The site on the Zn-dependent peptidase ImmA (M78 family) from Sphingomonadaceae posed a problem of mixed chemistry. Its hydrophobic side chains lay among acidic and basic ones, so a binder had to cover greasy surface while accommodating charges of both signs.

The target sequence was: MVVNIPPDDPAKQLWLRADKADLAKFWDIFDAIPVKVGAIAERLGLEVLSVTLSTDVSGLIRKREDGIYEIQVNNTDAAVRQRFTVCHEISHYLLHRNLIDAEGITDNILYRSKLTSRQEVEANKLGAAMLMPWLKISEWHYENYRTPPHKENIEQIASAFRASSLAVGFRLGI

The starting design, a helical minibinder of 78 residues, was: MKFTEKEIKEKKEALKILREKLKKYYKDNGYEELAKADDKDANFLGPALADYVFNNYERFKDYITEEELEELMKILFS

The two are predicted to dock like this:
Amino acid sequence: MVVNIPPDDPAKQLWLRADKADLAKFWDIFDAIPVKVGAIAERLGLEVLSVTLSTDVSGLIRKREDGIYEIQVNNTDAAVRQRFTVCHEISHYLLHRNLIDAEGITDNILYRSKLTSRQEVEANKLGAAMLMPWLKISEWHYENYRTPPHKENIEQIASAFRASSLAVGFRLGI
Amino acid sequence: MKFTEKEIKEKKEALKILREKLKKYYKDNGYEELAKADDKDANFLGPALADYVFNNYERFKDYITEEELEELMKILFS
């Protein structure tokens, strides 16, 4: 499977840091939107569980004793948040795998973890890129507008990719 | 080890300040939907948005001073 990282993707350098063999397992999932984020996890051999977590935690990833990496997603979050959380945790698997242990890493800046705040920023950047692939956003823009993002475009992009408007703004650098 | 109660309070206040600064920027620039974003989404993306503001400061200089931003970054990235 061919991994084609767009040269103008703001997340390009993060994609380049990931193991190309891992990317090749799921890259074709980006052929359609909304992205099937659970399928990405499946292709990587990750287990995704929908569970109730503390209200200030969206998710975590941990390495089980059997060696399986497990993503837990807070089932009390809005569906679009749960989708981003899955992508965020997959990004930790791709970029920060050696730091994931049995206790896991959470996505809450308010709790001390083995990851730095910079690594959490990286997971958000690559997670947004996974949820909103640059070629698909570019294709959507071309079909609908030939201009930079506009407030009407943000809402339509959010609907098309099943992401929050804030996540779209972040992805687009607004 | 968890952060102390004082540290958690400081981080929550820093996120709130950043959120209010960005709301004003979004409203002034026609991005009303970003200003209406849920607080949990804003907190989840908060450090990444702070990093973005830092790396693109010229666009945000009328909304947050360099001193304010440096203080928020120290708290959020501590």

All structures and effects on binding here were computed predictions, not measurements. Each variant was built on and compared with the baseline, the best design so far, and its mutations were carried forward only if it did better. Mutations always refer to the binder.

With A37L/K40E, the binder was predicted to bind far less strongly. Its K40, in helix 3, had formed a salt bridge with the target's D77 and a hydrogen bond to the backbone of target T55. Glutamate paired with target R81 instead, but put a negative charge beside D77, a plausible penalty. Loop position 37 still touched target L166, though the added bulk may also have mattered.

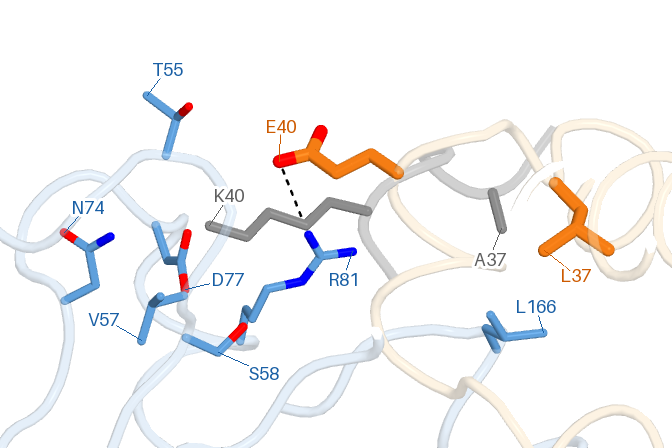
K40E and A37L near target T55, D77, R81 and L166, with old side chains gray, new ones orange and target residues blue. The close-ups each come from a single predicted structure, whose polar contacts are dashed; some don't hold up in repeat predictions, and the text doesn't count them.

Were the binder to take on L15Y/L34R/L45M, the predicted result would be a large loss of binding. Its L34 had nestled among target I154, L166 and I174, and its L45 against target F84 and F170, while its L15 only grazed the target. The variant could not be placed reliably, but arginine seemed a poor match for the nonpolar surroundings of position 34.

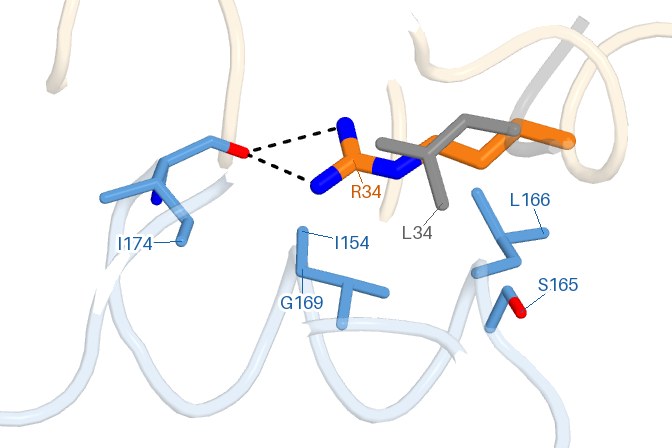
L34R with target I154, S165, L166, G169 and I174.

Per the model, E33T/A42G probably impaired recognition of the target severely. Threonine replaced a like-charge encounter with target E155 by a hydrogen bond, and position 42 brushed target L166 before and after. Although the binder's Y31 lost touch with target I154, the contacts did not explain so large a drop.

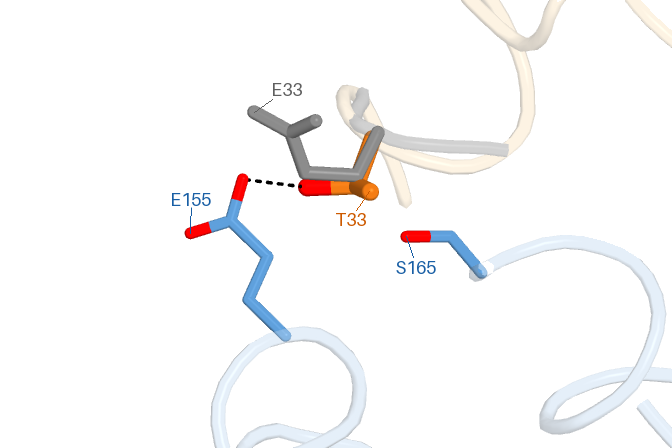
E33T beside target E155 and S165.

The computed effect of E33L/L34T/Y52E, judged against the baseline, was a large reduction in binding. No dependable arrangement emerged, leaving only the old contacts to reason from. Removing the acid near target E155 looked harmless, whereas shrinking the binder's L34, or losing the tyrosine that hydrogen-bonded to the backbone of target G173, could have been costly.

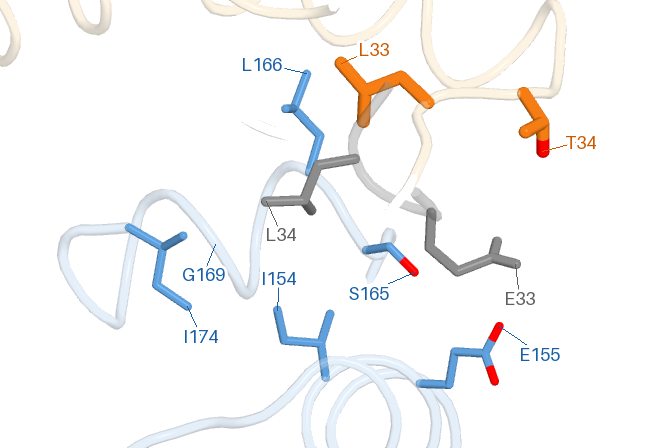
L34T and E33L laid onto the earlier design's pose, near target I154, E155 and L166.

The Y26E/D51W variant seemed, in the prediction, to bind far less strongly than the baseline. The binder's Y26 had touched target L166, and its D51 had formed salt bridges with target R118 and K125. The new geometry was uncertain, but an acid facing a leucine and a bulky ring facing basic residues were both plausible mismatches.

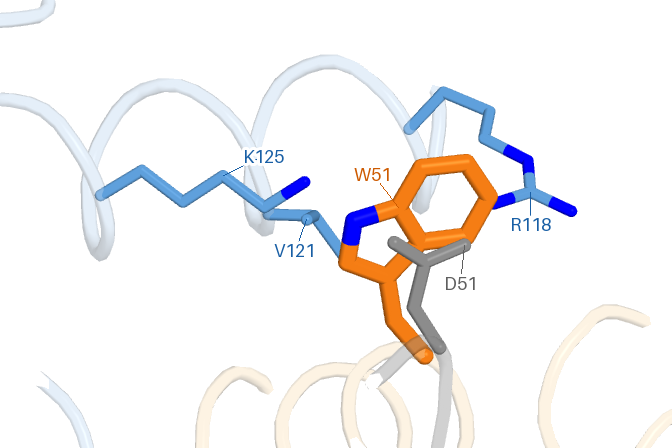
D51W laid onto the earlier design's pose, near target R118, V121 and K125.

The Y31F/L34Q variant was expected to lose much of its affinity. Phenylalanine kept the tyrosine's contacts and added target K151, but glutamine no longer reached target G169 and I174. Suspicion therefore fell on position 34 in helix 2, where a polar amide had replaced a leucine in hydrophobic company.

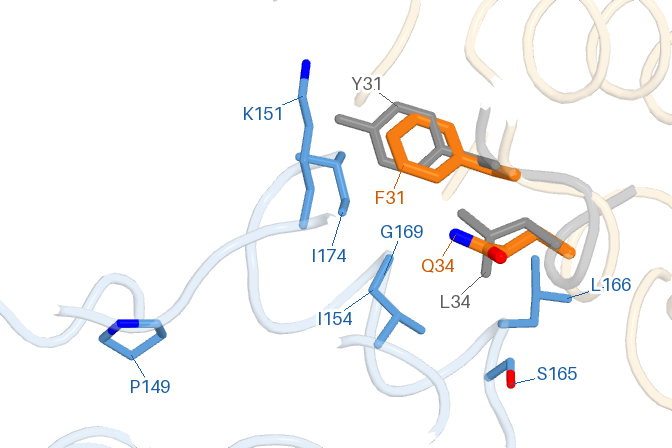
L34Q and Y31F among target K151, I154, L166, G169 and I174.

Once given P47L/Y52F, the binder was predicted to bind more strongly. Proline had touched only target I109, while leucine also reached S117 and E120 and may have suited helix 3 better. Phenylalanine gave up the hydrogen bond to target G173 but lay against both G173 and I174. Neither mutation could be credited alone, and both entered the new baseline.

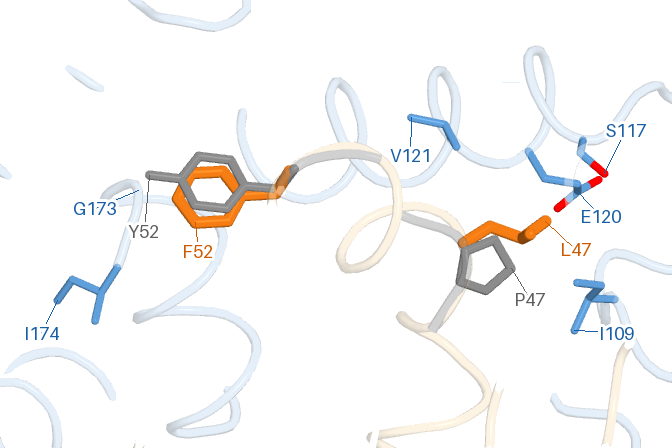
P47L and Y52F with target I109, S117, E120, G173 and I174.

Taking on D41T/A42L/N43I resulted in a modelled loss of binding. The salt bridge from the binder's D41 to target R81 became a hydrogen bond, and the new L42 found no stable partner. Fresh contacts, from threonine to target L166 and from isoleucine to target N108, apparently did not make up for the missing charge pair.

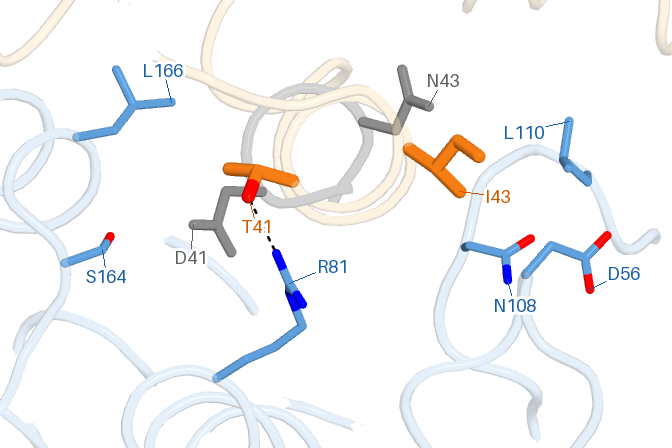
D41T and N43I near target R81, N108, L110 and L166.

According to the model, L47S/F77L probably impaired recognition badly. Serine only skimmed the target where leucine had rested against target I109, S117 and E120. In helix 5, the new L77 stayed with target S117 but lost the ring's contacts with R118 and V121. Both mutations withdrew nonpolar bulk from the same region, a likely reason for the decline.

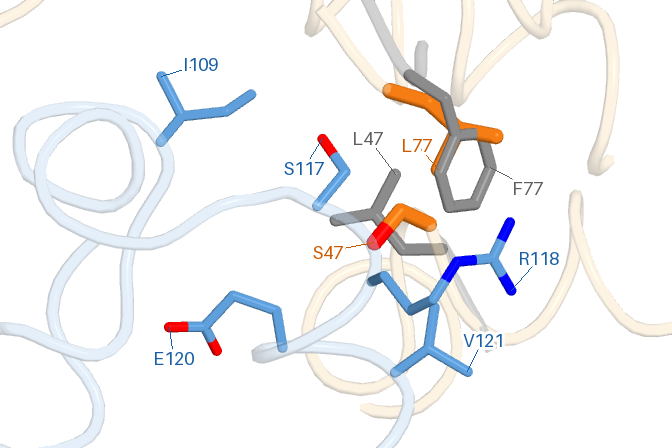
L47S and F77L with target I109, S117, R118, E120 and V121.

Against the baseline, the predicted effect of D41I/A48M/R59S was a steep reduction in binding. Isoleucine gave up the salt bridge to target R81, and serine lost the arginine's hydrogen bonds to the backbone of target G173 and I174. Methionine touched target N124 and F170 just as alanine had, so its size brought no new partners. Any of these changes could have contributed.

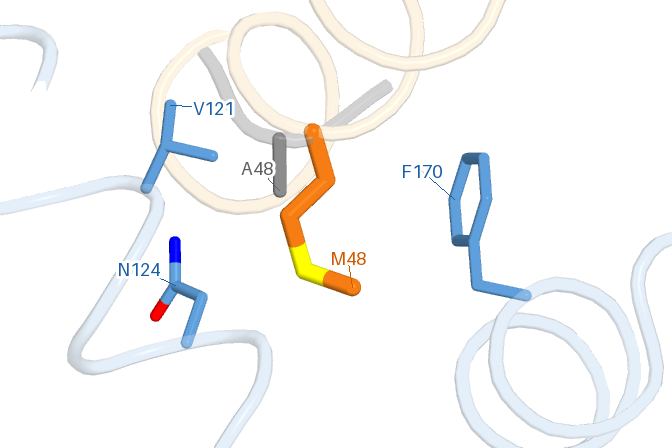
A48M beside target V121, N124 and F170.

It appeared from the model that L45Q/L49V bound far less strongly than the baseline. These helix 3 leucines had together covered target F84, N124, L166, A167 and F170, and neither replacement held a lasting contact. A polar side chain and a shorter one presumably could not sustain this largely hydrophobic centre of the interface.

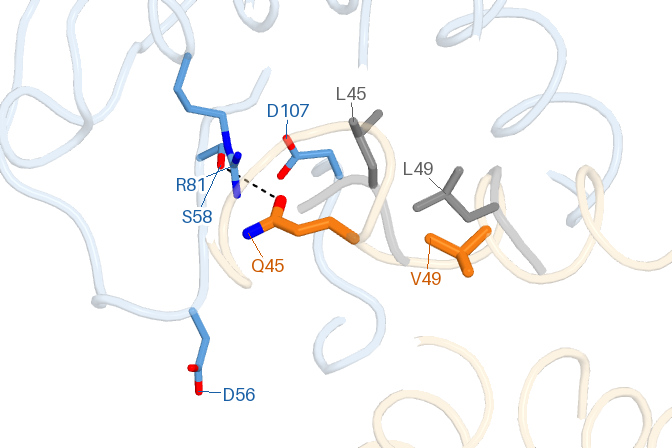
L45Q and L49V, with the old binder laid onto the new pose, near target D56, S58, R81 and D107.

The E33M/A42V variant was predicted to keep roughly the baseline's affinity. Methionine retained target E155 but let go of I154 and S165, while valine settled against target L166 more fully than alanine had. Gains and losses elsewhere may also have cancelled, and the mutations were not kept.

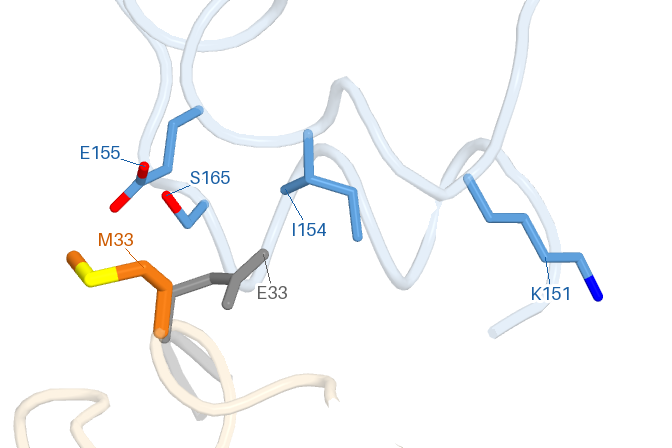
E33M near target K151, I154, E155 and S165.

With L34V/R59Y/F77W, the binder was computed to bind much less strongly. Valine fell short of target G169, tyrosine lost the hydrogen bonds to the backbone of target G173 and I174, and tryptophan lost target R118. Valine's shortfall hinted that position 34 needed reach as well as hydrophobicity, though the blame could not be apportioned.

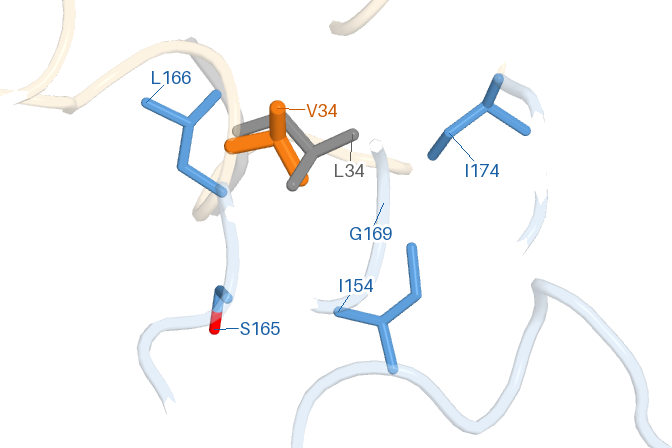
L34V among target I154, S165, L166 and G169.

Were the binder to carry Y31L/E33L/K40Q, the expected result would be essentially no change in binding. Both leucines lost target I154 but kept their other partners. Glutamine gave up target T55 and D77, yet turned a like-charge approach to target R81 into a hydrogen bond. The lysine's salt bridge thus looked dispensable when the replacement was neutral. The baseline stood.

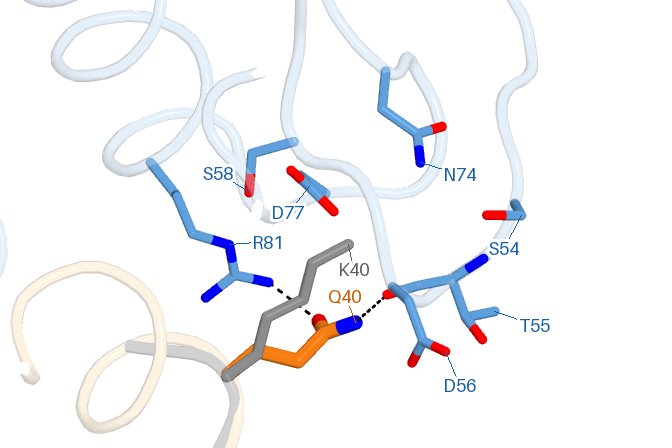
K40Q near target T55, D77 and R81.

Per the model, L47F/D51G probably weakened recognition greatly. Phenylalanine held target I109 and S117 but not E120. Glycine abandoned both the salt bridge to target R118 and the contact with V121, and may have loosened helix 3, which made it the likelier culprit.

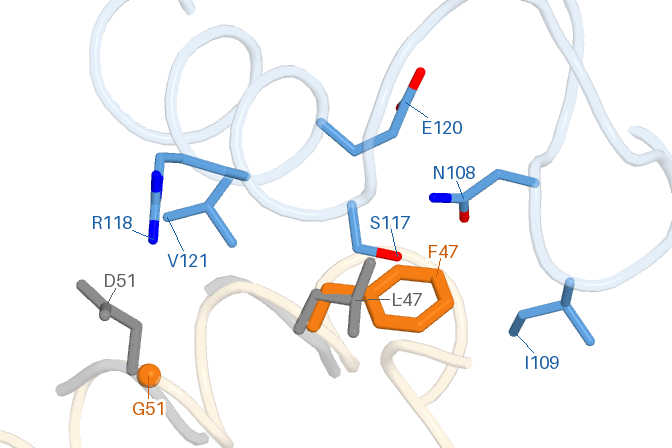
L47F and D51G with target I109, S117, R118, E120 and V121.

The computed effect of F3D/N43W/D51E on binding was about neutral. Glutamate preserved the salt bridge to target R118 and the contact with V121, suggesting that charge mattered more than length there. Tryptophan met target L110 as asparagine had, and loop position 3 lost its backbone hydrogen bond to target R112 without evident cost. None was carried forward.

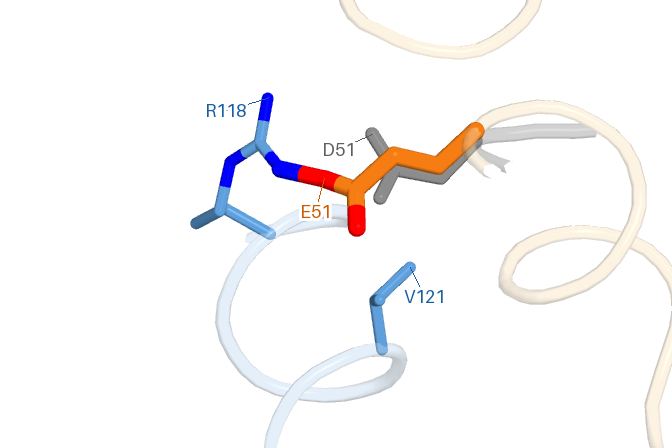
D51E beside target R118 and V121.

The R59L/F77H variant seemed, as modelled, to bind less strongly than the baseline. Leucine could not reproduce the arginine's hydrogen bonds to the backbone of target G173 and I174. Histidine hydrogen-bonded to target S117 and R118 but left V121, so the new polar contacts apparently did not repay what was lost.

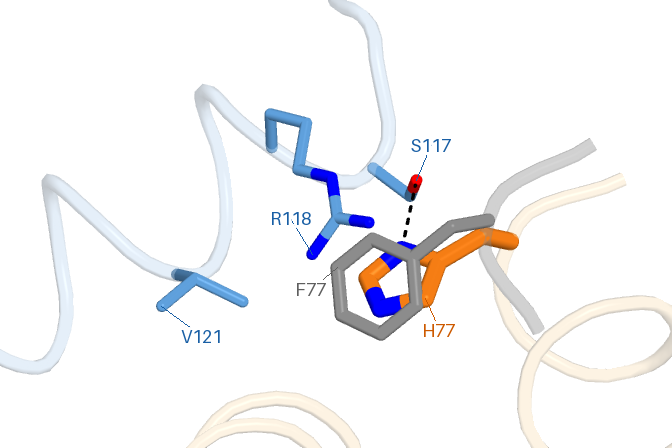
F77H with target S117, R118 and V121.

The A42F/A48G/N55K variant was predicted to gain affinity. Phenylalanine lay against target L166, which alanine had only grazed. Glycine lost contact with target F170 but made a backbone hydrogen bond to target N124, perhaps by allowing a closer approach. Lysine sat near target R118 and K125, a like-charge pairing that did not explain the gain. All three mutations were carried forward, their separate contributions unknown.

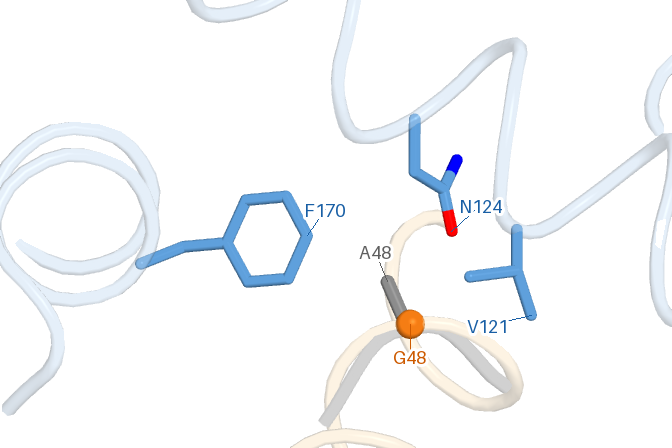
A48G beside target V121, N124 and F170.

The best design overall thus carried A42F/P47L/A48G/Y52F/N55K, all in helix 3. It was predicted to bind far better than the start, with a confidently modelled interface.

Its sequence was: MKFTEKEIKEKKEALKILREKLKKYYKDNGYEELAKADDKDFNFLGLGLADFVFKNYERFKDYITEEELEELMKILFS

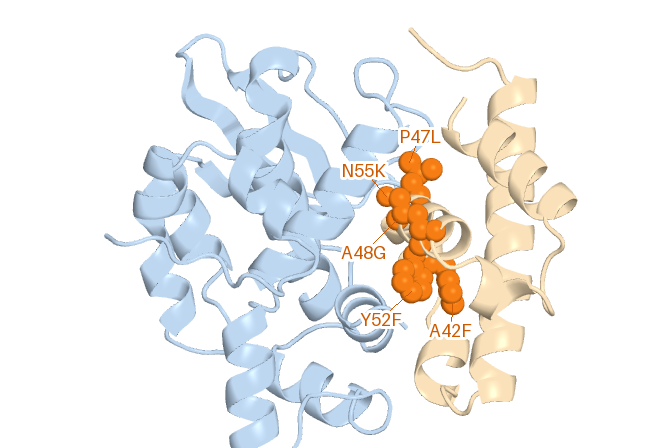
The whole final complex, with the target pale blue, the binder pale orange and the side chains that differ from the start as orange spheres.

Because mutations always came in groups, each positional preference remained an inference. The predictions favored a hydrophobic core of binder leucines: L34 against target I154 and L166, L45 against target F84 and F170, and L49 against target F170. The binder's F44, never varied, lay on target F84 and H88. Around these, the best design had leucine at 47, phenylalanine at 42, 52 and 77, and a minimal residue at 48, facing target N124.

At the polar rim, the predictions favored an acid at binder position 41 for target R81, aspartate or glutamate at 51 for target R118 or K125, and arginine at 59 for the backbone of target G173. Binder positions 3, 31, 33, 40 and 43 tolerated some substitutions. The changes to avoid, by these predictions, were shortening the core leucines or making them polar, replacing the binder's F77, stripping the charges from 41, 51 or 59, and placing an acid at 40 beside the target's D77.